The target is a Cthe-2314-like HEPN domain-containing protein from Enterobacteriaceae.

Target sequence: MIKVSEGSEGIQITYREDYARDVFSRAVSLQNAYDTLNLSMEYLKRNTFIPSTFEFEKHYQYHLEHFYLSLFGLIDRCYSLVGKSIMLPDSVIDKIGNIQIIEKRLAENQHYFKLLDALRTLKSNQEGLRNTRNAIAHKNGVTNAHIEALDILGIALDYKSYFPEGFDFDKAEEIIRNGLSARTEKELELIRNTLVLDIENIFNNLEFIYNEVGNIELMDEIKYEY

Starting nanobody, numbered sequentially along the chain: QVQLQESGGGLVQPGGSLRLSCAASGRTRNISAMSWFRQAPGKEREFVATALRFGGLTFYADSVQGRFTVSRDNAKNTVYLQMNSLKPEDTAVYYCAILGPGSPGLEYNYWGQGTQVTVSS

This is the structural model for those sequences.
Amino acid sequence: MIKVSEGSEGIQITYREDYARDVFSRAVSLQNAYDTLNLSMEYLKRNTFIPSTFEFEKHYQYHLEHFYLSLFGLIDRCYSLVGKSIMLPDSVIDKIGNIQIIEKRLAENQHYFKLLDALRTLKSNQEGLRNTRNAIAHKNGVTNAHIEALDILGIALDYKSYFPEGFDFDKAEEIIRNGLSARTEKELELIRNTLVLDIENIFNNLEFIYNEVGNIELMDEIKYEY
Amino acid sequence: QVQLQESGGGLVQPGGSLRLSCAASGRTRNISAMSWFRQAPGKEREFVATALRFGGLTFYADSVQGRFTVSRDNAKNTVYLQMNSLKPEDTAVYYCAILGPGSPGLEYNYWGQGTQVTVSS
Repeated sequence: MIKVSEGSEGIQITYREDYARDVFSRAVSLQNAYDTLNLSMEYLKRNTFIPSTFEFEKHYQYHLEHFYLSLFGLIDRCYSLVGKSIMLPDSVIDKIGNIQIIEKRLAENQHYFKLLDALRTLKSNQEGLRNTRNAIAHKNGVTNAHIEALDILGIALDYKSYFPEGFDFDKAEEIIRNGLSARTEKELELIRNTLVLDIENIFNNLEFIYNEVGNIELMDEIKYEY
Repeated sequence: QVQLQESGGGLVQPGGSLRLSCAASGRTRNISAMSWFRQAPGKEREFVATALRFGGLTFYADSVQGRFTVSRDNAKNTVYLQMNSLKPEDTAVYYCAILGPGSPGLEYNYWGQGTQVTVSS
């Protein structure tokens, strides 16, 4: 277990105290990132948004993209927490592309194989989102059949005279919006629930490492002086 | 806007056990950490244990490692401290504290009134 000593409150801290504070801080930051993902989810459960110059489907797409960006950021924070827990330097942990380096280091020590498996499970469960990541970064953003149907309905209003008399455009829009919210909510809840289980599995496999660090005498040496 | 109520303190003989509880009420959404601290007379307040919101990650002071177990019920916003193999040096007022969302400096936002634990024969 990670130790916090009384010496850390003066002008000196140990390597153990610095490690414990950084690991705890990264775990808290991960939880704060999860809150951002949940905030996006709350917006995506709405059937209406505040008035603006943009249509409903644009607002919806905006929040949907933020959900996925928050998810990708959260996966990165899981890797960073693990990297710090196995005492990789901050220059490695905070580097773009650190995932492969962290996994390689874990694979070099059989004591870390369960933790490596937990990280790979998290990554694998989200692997189907690669096209989503590319769409956000390099294309017209995330879309689905319901968003596209709202776009088409908006165009169709310009050609209302070509439709059968009595066609209820307002009812059609209501049906598509309700379908969008229901489908997206169901899909995103599954992603979120899987994510929580994967994160908890990673956390369960970190306890072993903290016990190992507790036995390293060099970690009790003074790191900082003021 | 958050109130913390500790309970479960008391007098116990060395080697005995106690279970502390702390319930949070008010604006309790998204509590990042629920933690236990203790303060003996004439000494500085010290960290004892913490439970993060995600299960499976707990931290303990070395002095209580293996004897104390912290757990958290997120639905009830309640943290528990199971204290086993109690020693006279565990005698202190035990405080519950919470770390709210967006606390960048790891500063605990809210503190309870404390519950007395006395280990004496």

All structures and effects described here are computed rather than measured, and real binding may differ.

The first mutant is F54P/G55D, in the binder's CDR2. F54 lies against the target's L30, Q31, Y34, V196, I199, E200 and F203 and makes a backbone hydrogen bond with Q31, while G55 only grazes E200 and F203. Predicted affinity is much lower, so the starting sequence remains the working design. The mutant cannot be placed reliably on the target. Proline probably covers little of this largely hydrophobic patch, and aspartate may repel E200, but the two effects cannot be separated.

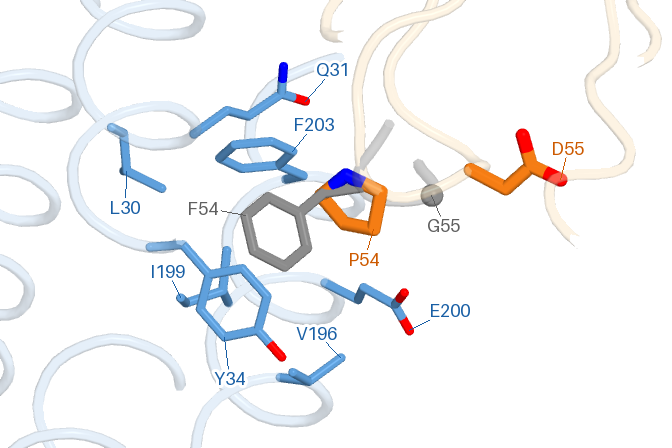
F54P/G55D laid onto the earlier pose near target L30, Y34, E200 and F203, with old side chains gray, new ones orange and target residues blue. Only one of the repeated predictions is pictured each time, with dashes for its possible hydrogen bonds; the discussion ignores those that don't recur across predictions.

F54V/L106W changes the same phenylalanine together with a CDR3 leucine that touches the target's F24, S25 and V28. It scores far below the working design, and no dependable binding mode emerges. Valine is hydrophobic but may be too short to replace the ring, while tryptophan may crowd the leucine's site.

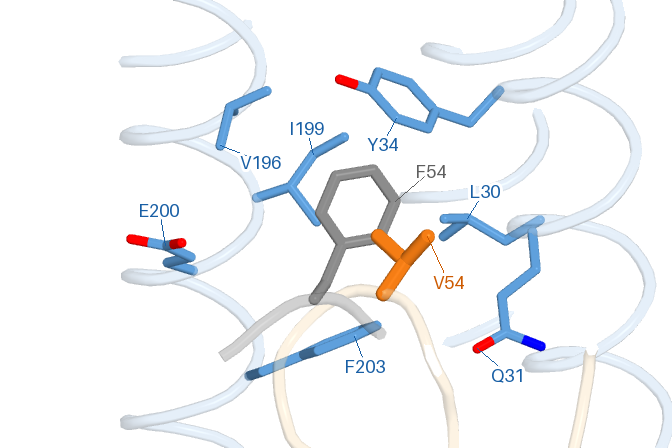
F54V among target residues including L30, Y34, V196 and I199.

In G55K/L57F, the mutations fall on the glycine near target E200 and F203 and on a CDR2 leucine that rests against target F203 and Y210. The modelled interface improves, and this mutant becomes the working design. K55 lies along E200, and F57 meets A27 and F203. Elsewhere, binder F59 reaches A27 and binder Q65 hydrogen bonds to N211, while binder N30 loosens its contact with D35. A positive charge beside a glutamate and a larger ring on a nonpolar surface are both plausible contributors.

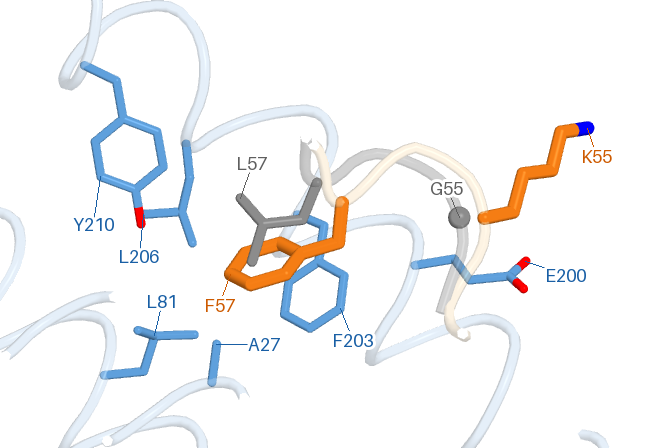
G55K/L57F with target A27, E200, F203 and Y210.

Next is S32L/F54R. Binder S32, in CDR1, and F54 each make a backbone hydrogen bond with target Q31, and F54 now sits against L30, Q31, Y34 and I199. The pair is computed to be strongly unfavorable. With the binder's placement uncertain, there are no new contacts to interpret. Burying arginine's charge among nonpolar side chains is likely to be costly, and leucine may be too bulky for the serine's position.

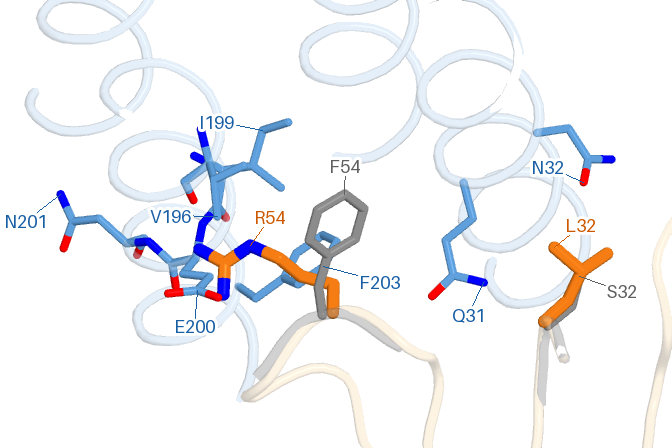
S32L/F54R laid onto the earlier pose, with target Q31, N32, I199 and E200.

N30H/G100L alters a CDR1 asparagine that brushes target D35 and a CDR3 glycine with no consistent target contact. Predicted affinity is higher, and both mutations are carried forward. H30 still only brushes D35, and L100 finds no regular partner. The binder even loses F54's backbone hydrogen bond with Q31 and L99's contact with V28, so the contacts do not explain the gain.

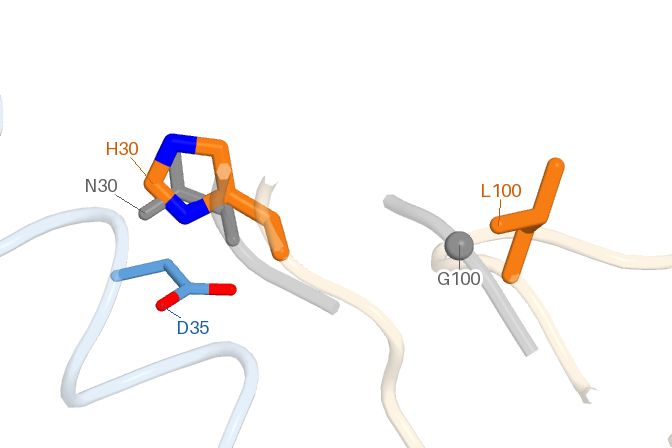
N30H/G100L, shown with target D35.

F59D/L106V replaces two binder residues that share target F24. F59, in CDR2, also touches V23, A27, F203 and Y210, while L106 also touches S25. The mutant scores far below the working design and has no trustworthy docked arrangement. A carboxylate seems a poor substitute for a ring that spans hydrophobic residues from two helical stretches, though the shorter side chain at 106 may add to the loss.

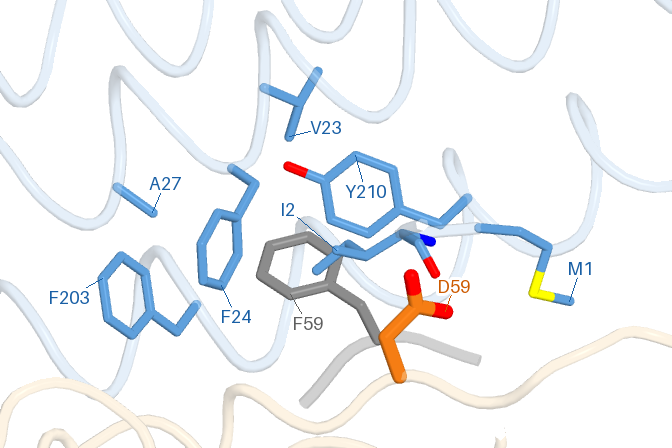
F59D beside target V23, F24, A27, F203 and Y210.

R53K/L106Y pairs a mutation at L106, the neighbor of target F24 and S25, with one in CDR2. There, R53 forms a salt bridge with target D35 and a backbone hydrogen bond with Q31. The modelled interface deteriorates. K53 preserves both interactions and also leans on Q31, whereas Y106 touches S25 and V28 but no longer F24. Losing F24 is a reasonable explanation, although a cost from lysine cannot be excluded.

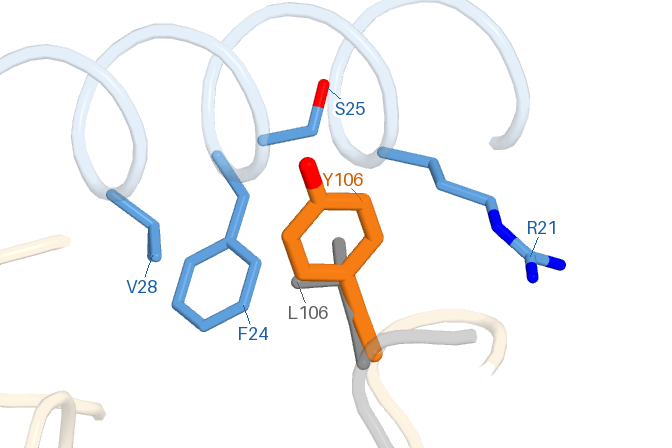
L106Y with target R21, F24, S25 and V28.

R53P changes only the arginine, with its links to target D35 and Q31. Predicted affinity is much lower. P53 still touches Q31, but the salt bridge and backbone hydrogen bond are gone. The binder settles differently, and its S32 trades a backbone hydrogen bond with Q31 for a hydrogen bond with target N32. Proline has neither a charge nor a backbone NH, and it restricts the shape of a loop, so it probably disturbs both the polar contacts and the geometry of CDR2.

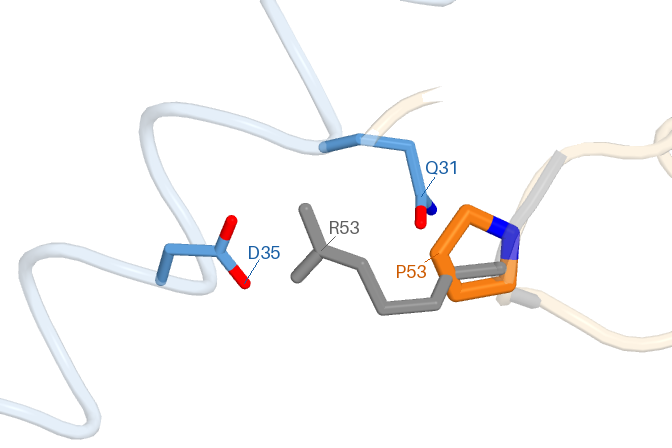
R53P next to target Q31 and D35.

In G56F/F59L, the old glycine skims target F203, and the old phenylalanine contacts V23, F24, A27, F203 and Y210. This combination is computed to be unfavorable. The binder moves, with F56 against E200 and F203 and L59 reaching only A20. Binder R53 and F54 gain contacts with Q31, and F54 exchanges V196 for F203, while K55 lets go of E200. The added contacts apparently do not make up for those lost, particularly around position 59.

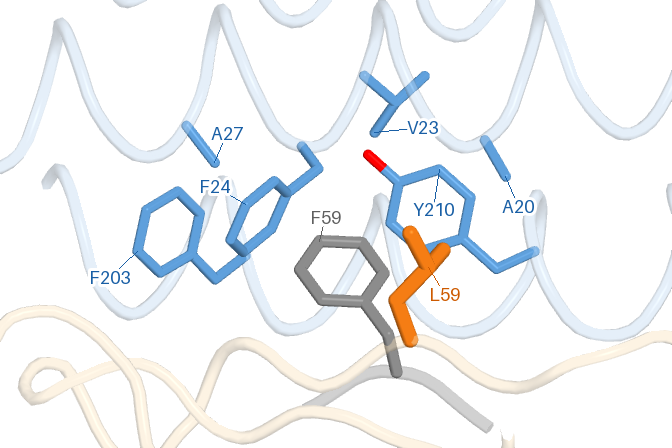
F59L with target A20, V23, F24, F203 and Y210.

Y108V shortens a CDR3 tyrosine that has only a glancing contact with target F24. It scores below the working design. V108 makes no lasting contact, the binder changes position, and its A33 comes away from F24. The tyrosine may help hold neighboring binder residues around F24, which suggests that a side chain can matter despite having little direct contact.

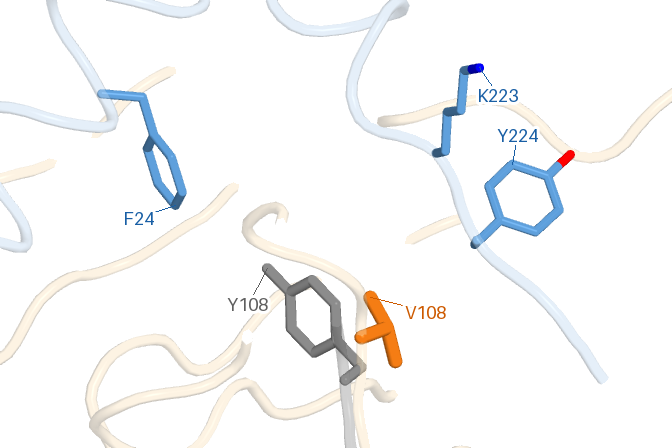
Y108V with target F24, K223 and Y224.

F57L/F59I makes two aromatic residues aliphatic. In the working design, F57 lies against target L30, I199 and F203, and F59 covers V23, F24, A27, F203 and Y210. The modelled interface deteriorates sharply. In an altered orientation, L57 touches A27 and F203, while I59 merely grazes F24. Binder F54 gains F203, but K55 loses its backbone hydrogen bond with E200. Hydrophobicity alone seems insufficient here, perhaps because the smaller, branched side chains lack the reach and flat faces of the rings.

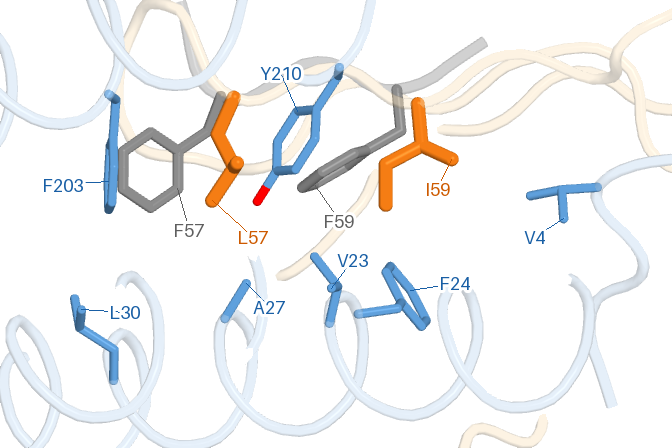
F57L/F59I with target F24, A27, L30, F203 and Y210.

F57E/T58R puts charges in place of the ring that meets target L30, I199 and F203 and of a threonine at the edge of F203. Predicted affinity is far lower. The binder is displaced, E57 retains only F203, and R58 has no stable partner on the target. Binder F59 also loses F203. Glutamate probably pays to shed water against this nonpolar surface, but the arginine's share of the loss is unknown.

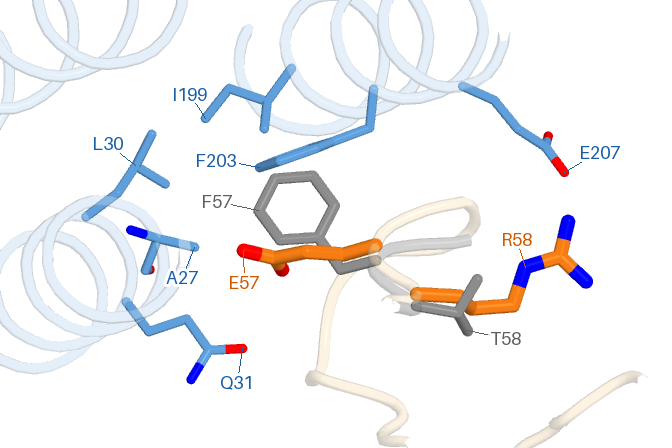
F57E/T58R near target L30, I199, F203 and E207.

F57N exchanges that same ring, the partner of target L30, I199 and F203, for a small neutral amide. The mutation is computed to be unfavorable. N57 keeps only F203, and as the binder repositions, its A33 loses F24 and its F59 loses F203, although R53 gains contact with Q31 and F54 with F203. This single mutation supports the inference that position 57 prefers a large nonpolar side chain, since there is a cost even without a charge.

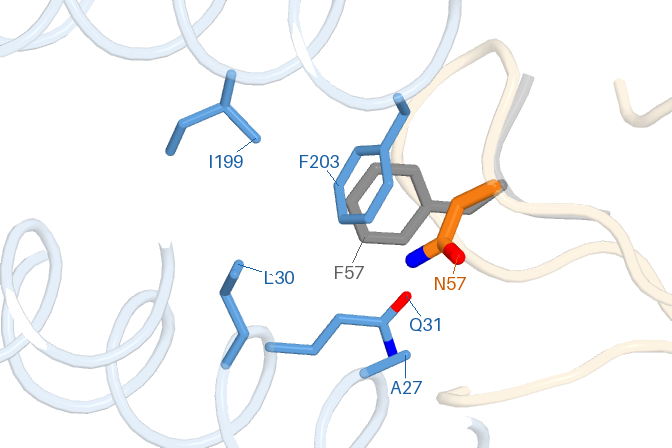
F57N with target A27, L30, Q31, I199 and F203.

L106Q places a polar side chain of similar size where leucine rests on target F24 and S25. The mutant scores below the working design. Q106 makes only faint contact with S25 and V28, and binder E44 ends up near the like-charged target E6. As with tyrosine at this position, contact with F24 disappears, suggesting that leucine's fit against that ring is useful.

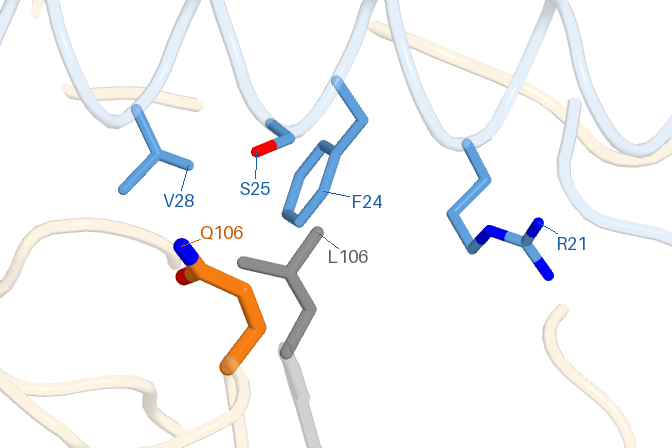
L106Q beside target R21, F24, S25 and V28.

K55F replaces the lysine that lies along target E200 and makes a backbone hydrogen bond with it. Predicted affinity is higher, and the mutation joins the working design. F55 settles against L30, Q31, Y34, V196 and I199. Binder F54 gives up L30, V196 and I199, gains D35 and recovers its backbone hydrogen bond with Q31. The likely benefit is that two rings now divide the surface, one filling the hydrophobic patch and the other covering its more polar rim.

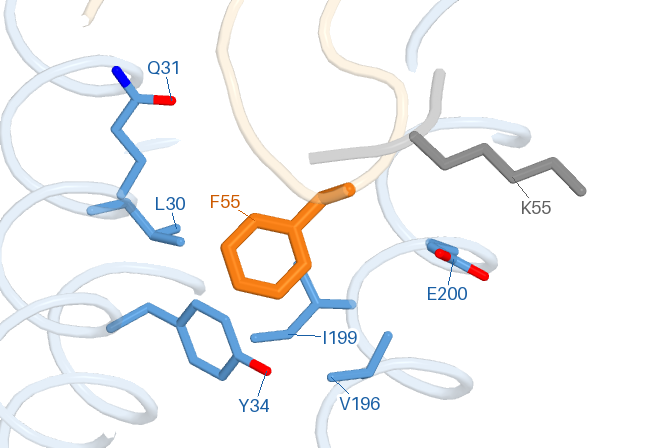
K55F, with the old binder laid onto the new pose, near target L30, Y34, V196, I199 and E200.

The best design overall is N30H/G55F/L57F/G100L, which has a confidently modelled interface and a predicted affinity far higher than that of the starting nanobody.

Final sequence: QVQLQESGGGLVQPGGSLRLSCAASGRTRHISAMSWFRQAPGKEREFVATALRFFGFTFYADSVQGRFTVSRDNAKNTVYLQMNSLKPEDTAVYYCAILLPGSPGLEYNYWGQGTQVTVSS

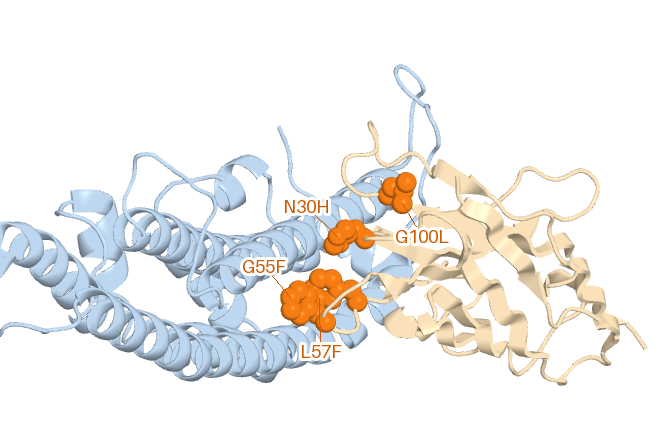
The whole final complex, with the target pale blue, the binder pale orange and side chains that differ from the start as orange spheres.

Against this target, the predictions favor an aromatic CDR2 spread across a largely hydrophobic helical surface. Binder F54 covers target Q31, Y34 and D35, and F55 fills the patch around L30, V196 and I199. F57 spans A27, L30, I199 and F203, and F59 extends the interface to V23, F24 and Y210. Polar contacts complete the site: binder S32, R53 and F54 make backbone hydrogen bonds with target Q31, and a positive side chain at 53 pairs with D35. Around target F24, the predictions favor keeping leucine at binder position 106 and tyrosine at 108. H30 and L100 are favored as a pair, for no evident structural reason.

The substitutions to avoid, by these predictions, are proline at 53, polar replacements for L106, and smaller or charged residues in place of the rings at 54, 57 and 59. For 54 and 59, that advice rests on double mutants alone.